Mutational analysis of a minibinder against a mycobacterial nucleoside deaminase

The target was a nucleoside deaminase from Mycobacterium sp. Its binder-facing site combined helix, loop and strand residues, presenting nonpolar side chains, exposed backbone and arginines.

Target sequence: MVLSEVDLQHLRRCVELARSALDYGHGPFGALLVGANGETLYEDHNRVTEDDQTLHAEIGVIRWAIANMAPVQRIRATVYTSCEPCPMCAGAHAWAGLGRIVYATSCAQLTCWLTEWQVPTPVAMLPVTTVAPRAVVDGPAHEFEEKLKSLYEARYRR

Starting 89-residue binder: VTPLQRRRRRLLRELFREIDERGLLAAEDAFTESFVEQLEEELPGDPGDHEALADVLDSISRYIHQMAASDEAEAEAQALLARFAEAVQ

Modelled complex:
């Protein structure tokens, strides 16, 4: 449960990507894929449109991993993300055979804030380990709470 | 391919054959086959390359953890892995 300074550096990048997604008019969510040697292999952010609500940051990372990495490379990789994967992404991650997940804010935190702002969601925001019981997961990272909450508020509180 | 590497590859295949025969993983056979094929290439032939061997063992342990059919299946597969780890020294 202890996040290293390297983990926090990757999460900071995820928050930057989340901010970028917001600036482009998408949901404020960002993700990274980091290989066994600590190299960032791929970055993505939320690209949700009116026609496609499935374009979550994690989906981009997961699809890239499937297309570009063999199973040994996937199990050794870490997915960093600004927010705990939703049930769709958690399932995709498990099926892809990807390794460790590290997130900055939890589904519980996001749900709490959306409830406060009276924003409904069409999906039960279950913890990733409820959806994928064998997932290796670390988070939340407390230092990002205020920043990410402000990005979610800017996007969703209207 | 050195004699040590060949022996270690044979033992790796025996490990996964036993795991498969006992139905211990939830992953598709082709996915696990691809995983094993890659590990065969990473198994060191130099008896002094302890790091490479440790990396292989760690990768197998992670794969078993995430792909096990159940907690009981994981415990059984990790025990098989422990015997493999002794045998490949």
């Amino acid at each position: 449960m202890v996040l290293s300074e390297v983990d926090l550096q990757h999460l900071r990048r995820c928050v930057e990507l989340a901010r970028s997604a917001l600036d482009y008019g998408h949901g404020p969510f960002g993700a990274l894929l980091v290989g066994a040697n600590g190299e960032t292999l791929y970055e993505d952010h939320n690209r949700v449109t009116e026609d496609d609500q499935t374009l979550h940051a994690e989906i981009g990372v997961i699809r890239w991993a499937i297309a570009n990495m063999a199973p040994v490379q996937r199990i050794r990789a870490t997915v960093y993300t600004s927010c705990e994967p939703c049930p769709m992404c958690a399932g995709a991650h498990a099926w892809a055979g990807l390794g460790r997940i590290v997130y900055a804010t939890s589904c519980a935190q996001l749900t709490c804030w959306l409830t406060e702002w009276q924003v409904p969601t069409p999906v039960a925001m279950l913890p990733v380990t409820t959806v994928a019981p064998r997932a290796v997961v670390d988070g939340p990272a407390h230092e990002f709470e205020e920043k990410l909450k402000s990005l979610y508020e800017a996007r969703y509180r209207r | 391919v050195t004699p040590l590497q060949r022996r270690r590859r044979r033992l790796l295949r025996e490990l996964f054959r036993e795991i498969d025969e006992r139905g211990l993983l939830a992953a598709e056979d082709a996915f696990t086959e691809s995983f094993v094929e890659q590990l065969e290439e990473e198994l060191p032939g130099d008896p002094g390359d302890h790091e490479a061997l440790a990396d292989v063992l760690d990768s197998i342990s992670r794969y078993i953890h995430q792909m096990a059919a159940s907690d009981e299946a994981e415990a059984e597969a990790q025990a098989l892995l422990a015997r493999f780890a002794e045998a490949v020294q």

All structures and effects described here were computed with a predictive model, not measured, and real binding may differ.

At the start, binder helix 2 lay against target Pro71 and Val72, helix 3 met target Ile75, Arg76 and Leu98, and the turn into helix 4 engaged target Arg134. Each variant carried binder mutations made in, and compared with, the best design so far, termed the working design.

1. When Ser34Asp was introduced into the working design, predicted binding held about steady. Both side chains rested against target Pro71 from helix 2, suggesting that this contact tolerated a negative charge. Ser34 was retained.

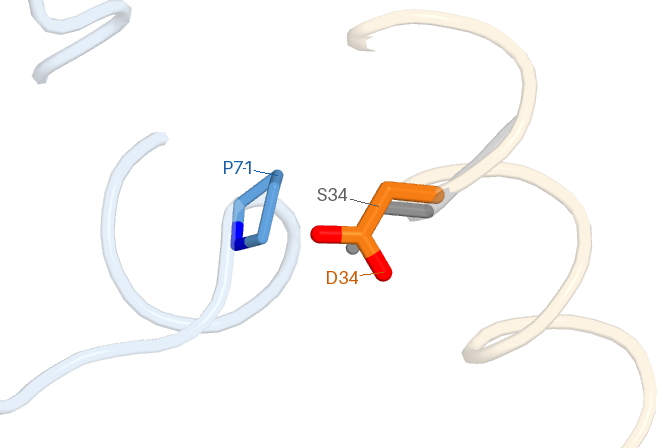
Ser34Asp beside target Pro71, with the old side chain in gray, the new one in orange and the target in blue. In every panel, a dashed line is a polar contact in that particular model; a bond that most other predictions lack is treated as absent in the text.

2. The net result of Asp46Gly + Gln66Val was poorer predicted binding. Loop position 46 made no lasting target contact with either residue. In helix 3, valine still touched target Ile75 but lacked the amide that had hydrogen-bonded to the backbone of target Leu98. That loss was a plausible cause, although the pair did not isolate it. Neither mutation was kept.

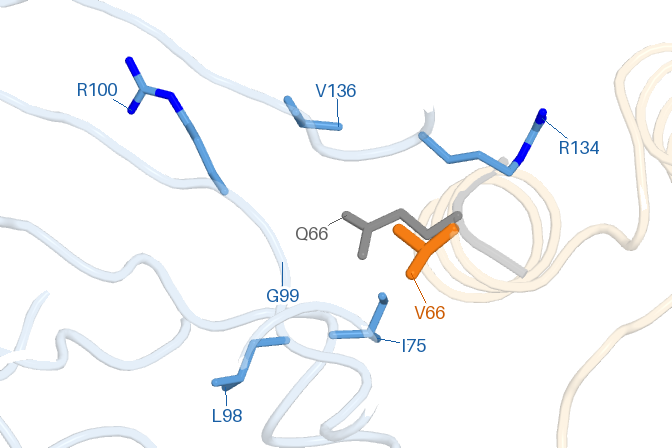
Gln66Val with target Ile75, Leu98 and Gly99.

3. Computed binding strength for Phe31Leu + Glu74Asp was lower than for the working design. Leu31 in helix 2 reached target Pro71 but no longer Gly97. The shorter Asp74 in helix 4 lost both packing and a salt bridge with target Arg134, while binder His65 traded a backbone hydrogen bond to that arginine for packing. Either mutation could have been responsible, and both were dropped.

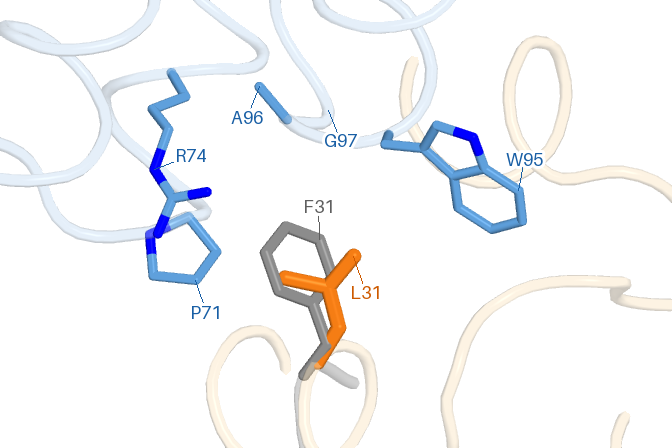
Phe31Leu with target Pro71, Trp95 and Gly97.

4. Per the model, binding after Gln66His + Met67Glu moved downward. His66 touched target Ile75 and Gly97 and hydrogen-bonded to the backbone of target Ala94 instead of Leu98. Its helix 3 neighbor Met67 had grazed target Ala94 and Gly97, whereas glutamate made no stable contact. The relocated bond or a charge near nonpolar surface may have been unfavorable. The pair was discarded.

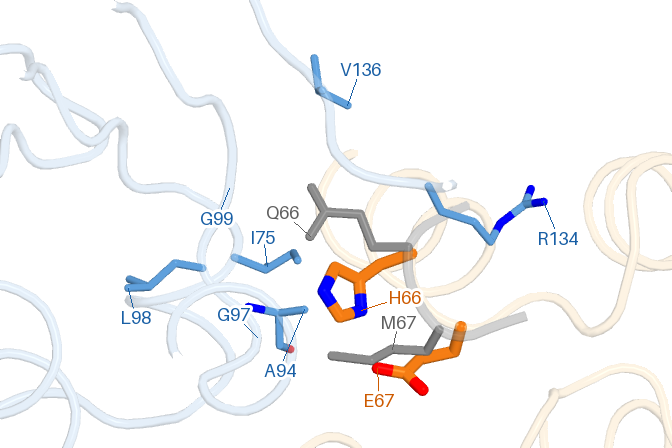
Gln66His + Met67Glu with target Ile75, Ala94, Gly97 and Leu98.

5. As for Ala68Glu + Glu74Phe, predicted binding became far worse. Loop residue Ala68 had nestled against target Arg134, with Glu74 supplying a countercharge. The variant could not be placed reliably on the target, so crowding and loss of the salt bridge remained conjectures. It was not adopted.

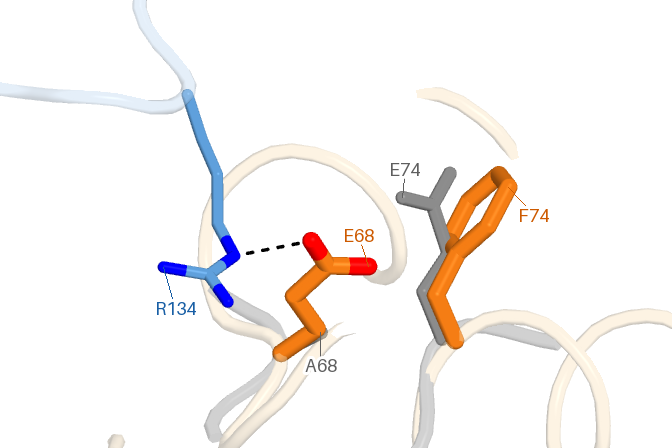
Ala68Glu + Glu74Phe with target Arg134.

6. When Ser34Met + His65Gln was introduced, modelled binding declined. Met34 preserved the contact with target Pro71. At position 65 in helix 3, glutamine kept the hydrogen bond from its own backbone to target Arg134 but lost the one to the arginine's backbone, which may have contributed. The working design was unchanged.

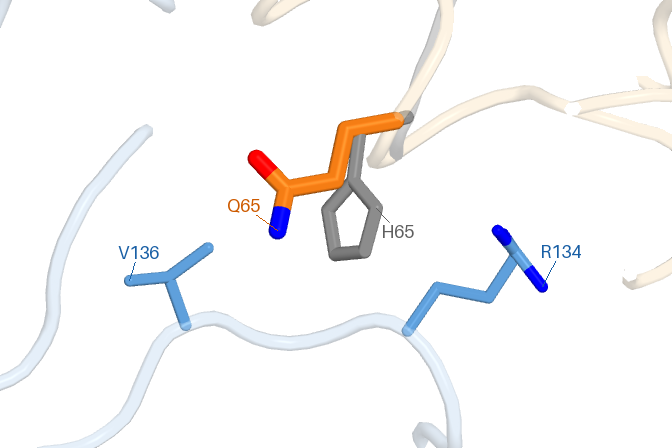
His65Gln with target Arg134 and Val136.

7. The net result of Arg62Glu + His65Arg was much poorer predicted binding. Arg62 in helix 3 had only brushed target Ile75 and Arg76, while His65 had bonded to target Arg134. A new arginine there might have caused repulsion, but no dependable complex was obtained to show this. Both mutations were rejected.

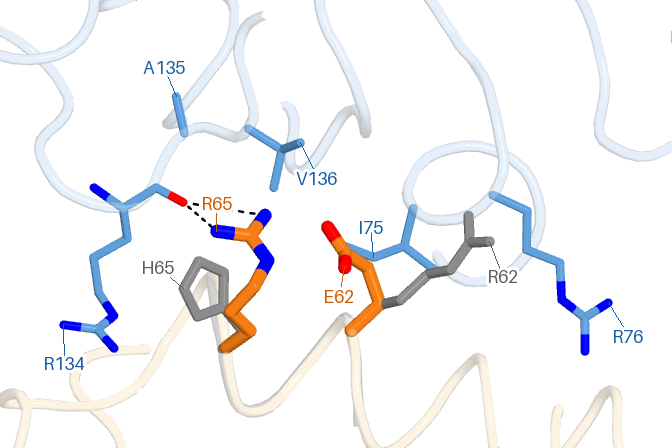
Arg62Glu + His65Arg with target Ile75, Arg76 and Arg134.

8. Computed binding strength for Phe31Met was higher than for the working design. Methionine stayed against target Pro71 but left Gly97, and binder Gln38 lost its hydrogen bond to the backbone of target Val72. These contacts did not explain the gain, though a flexible nonpolar chain may have fitted more easily than a rigid ring. Phe31Met was carried forward.

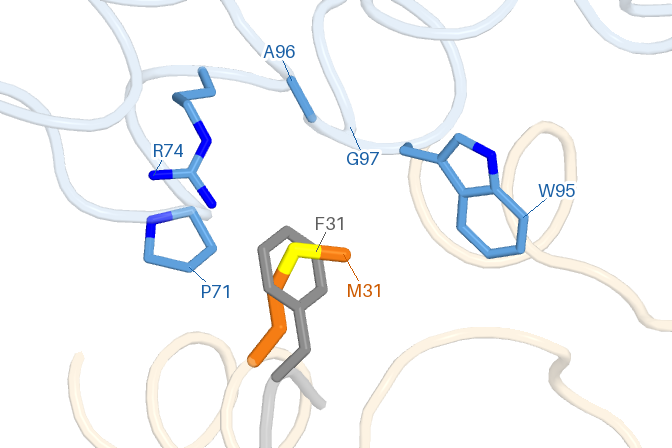
Phe31Met with target Pro71, Trp95 and Gly97.

9. Per the model, binding after Phe35Met + His65Asp moved sharply downward. Met35 in helix 2 kept contact with target Pro71 and Val72 and added Ile75. Asp65 lost the hydrogen bond to the backbone of target Arg134, and binder Glu74 now touched that arginine without a salt bridge. Disruption of this polar cluster was a possible cause, but the mutations were not separated. Neither was kept.

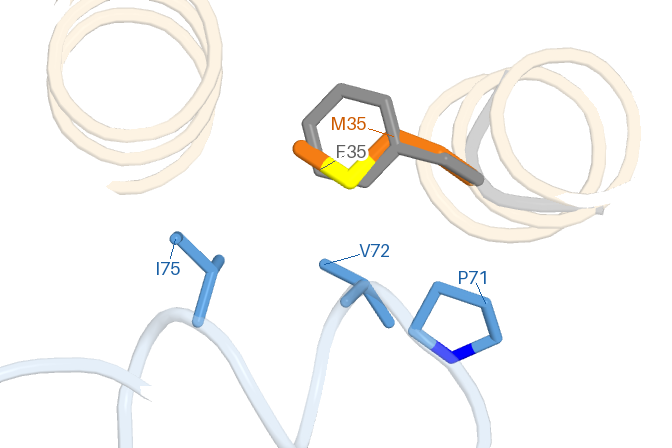
Phe35Met with target Pro71, Val72 and Ile75.

10. In the case of Arg62Trp + Ala68Phe, predicted binding became far worse. Large aromatic groups replaced a flexible residue skirting target Ile75 and Arg76 and a small one against target Arg134. They may have obstructed close approach, although the binder's placement was too uncertain to tell. The variant was set aside.

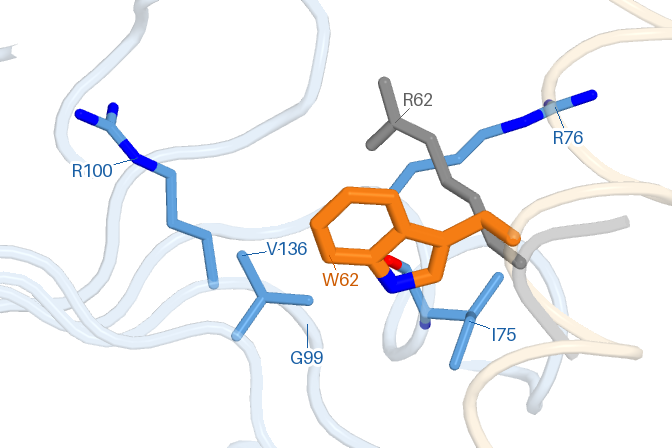
Arg62Trp with target Ile75, Arg76 and Arg100.

11. When Glu28Tyr + Gln38Asp was introduced, predicted binding improved. Loop residue Glu28 had lacked a steady partner, whereas tyrosine lay against target Trp95. Asp38 in helix 2 preserved the contact with target Val72. Binder Met31 and Met67 gained packing against target Gly97, and Glu74 against target Arg134, although binder Ser70 lost a backbone hydrogen bond to that arginine. The aromatic pairing may have buried more nonpolar surface, but neither mutation was tested alone. Both entered the working design.

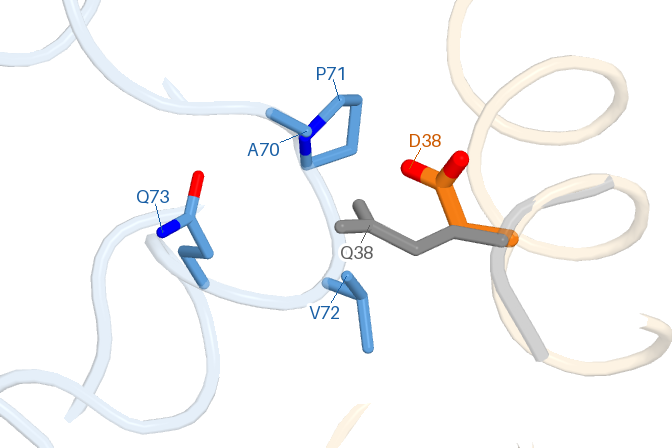
Gln38Asp with target Ala70, Pro71, Val72 and Gln73.

12. The net result of Gln66Val alone was poorer predicted binding. Valine again kept contact with target Ile75 and lost the hydrogen bond to the backbone of target Leu98, while binder Met67 slipped from target Gly97. Together with variants 2 and 4, this suggested that glutamine's reach and amide suited the position. Gln66 was retained.

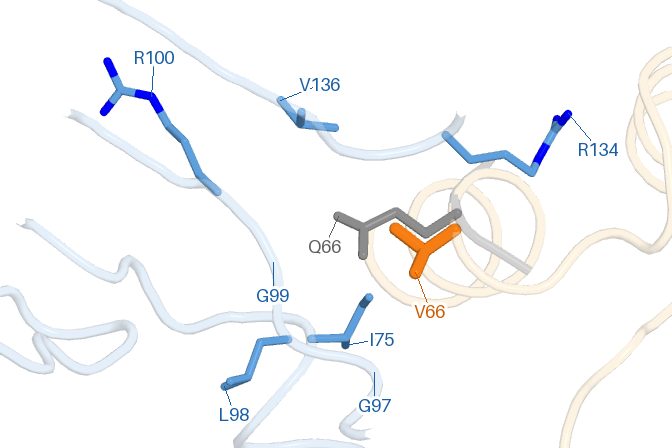
Gln66Val with target Ile75, Gly97 and Leu98.

13. Computed binding strength for Leu39Lys + Ser70Asn was far lower than for the working design. Leu39 in helix 2 had covered target Val72, while loop residue Ser70 had made only glancing contact with target Arg134. Burying lysine against valine would probably be costly, but no reliable arrangement emerged. The pair was dropped.

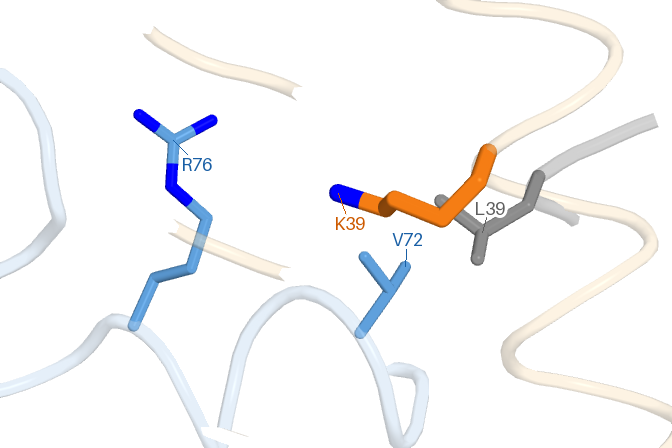
Leu39Lys with target Val72 and Arg76.

14. Per the model, binding after Leu39Ile moved neither up nor down appreciably. Isoleucine met target Val72 as leucine had, suggesting that the branching of this nonpolar side chain mattered little. Leu39 stayed.

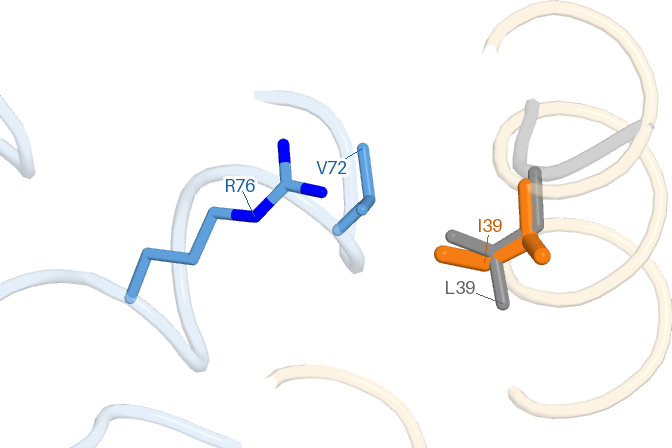
Leu39Ile with target Val72 and Arg76.

15. As for Leu39Lys + Tyr63Ile, predicted binding became much worse. Leu39 had contacted target Val72, and Tyr63 in helix 3 target Ile75, but the new contacts could not be assigned with confidence. The resemblance to variant 13 implicated lysine without isolating it. Neither mutation was adopted.

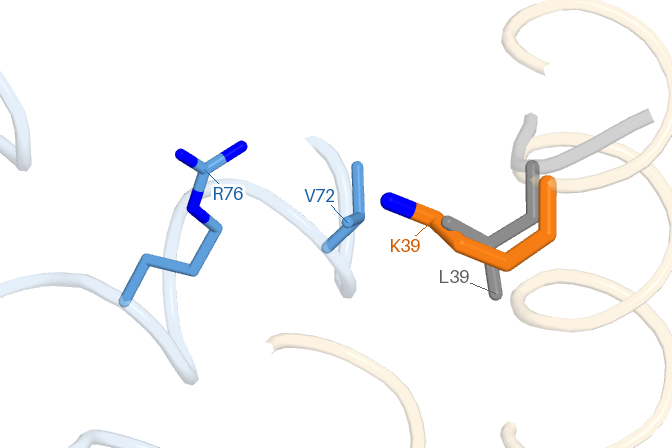
Leu39Lys beside target Val72 and Arg76.

16. When Glu42Arg + Ser59Gly was introduced, modelled binding improved. Glu42 in helix 2 and Ser59 in helix 3 had formed a salt bridge and a hydrogen bond, respectively, with target Arg76. Arg42 instead lay against target Val72, and Gly59 only skimmed target Val72, Ile75 and Arg76. Binder Phe35 gained contact with target Ile75 and Asp38 with target Pro71. Binder Met31 shifted from target Pro71 and Gly97 to Trp95, and Ser34 left target Pro71. This repacking may have outweighed the lost polar bonds, though the individual contributions were unresolved. Both mutations were kept.

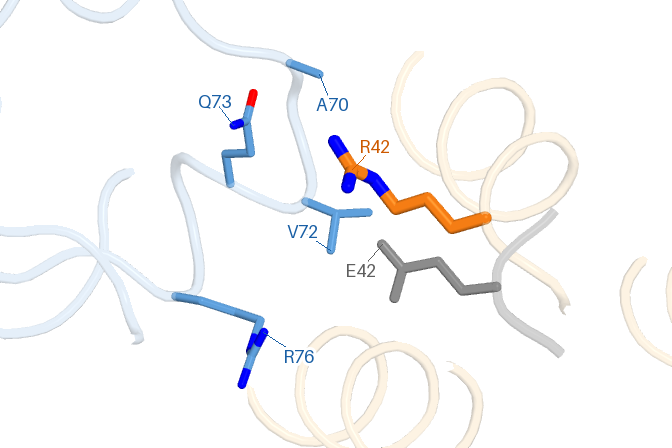
Glu42Arg with target Val72, Gln73 and Arg76.

Variant 16 was the best design overall, carrying Glu28Tyr + Phe31Met + Gln38Asp + Glu42Arg + Ser59Gly. It was predicted to bind far better than the starting design, with a confidently modelled interface.

Final binder: VTPLQRRRRRLLRELFREIDERGLLAAYDAMTESFVEDLEERLPGDPGDHEALADVLDGISRYIHQMAASDEAEAEAQALLARFAEAVQ

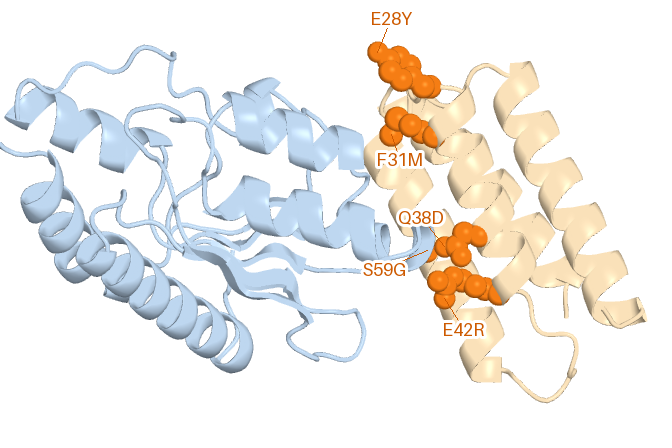
The final complex, with the target in pale blue, the binder in pale orange and side chains differing from the start as orange spheres.

Overall, the predictions favored nonpolar coverage of target Pro71, Val72 and Ile75 by binder Phe35 and by leucine or isoleucine at 39, flanked by Asp38 and Arg42. Binder Tyr28 and Met31 extended this coverage to target Trp95. Only Met31 was shown to help on its own, since Tyr28 arrived with Asp38 and Arg42 with Gly59.

Among polar contacts, the predictions favored Gln66 bonded to the backbone of target Leu98, and acidic partners for the target's arginines. In the final model, binder Asp55 and Asp58 paired with target Arg76, despite the nearby like charge of binder Arg62. Binder Asp71 and Glu74 paired with target Arg134, alongside the His65 backbone and the small Ala68. The predictions argued against valine at binder position 66 and, on the evidence of paired mutations only, against lysine at 39, larger residues at 68, and the tested replacements of Arg62, His65 and Glu74.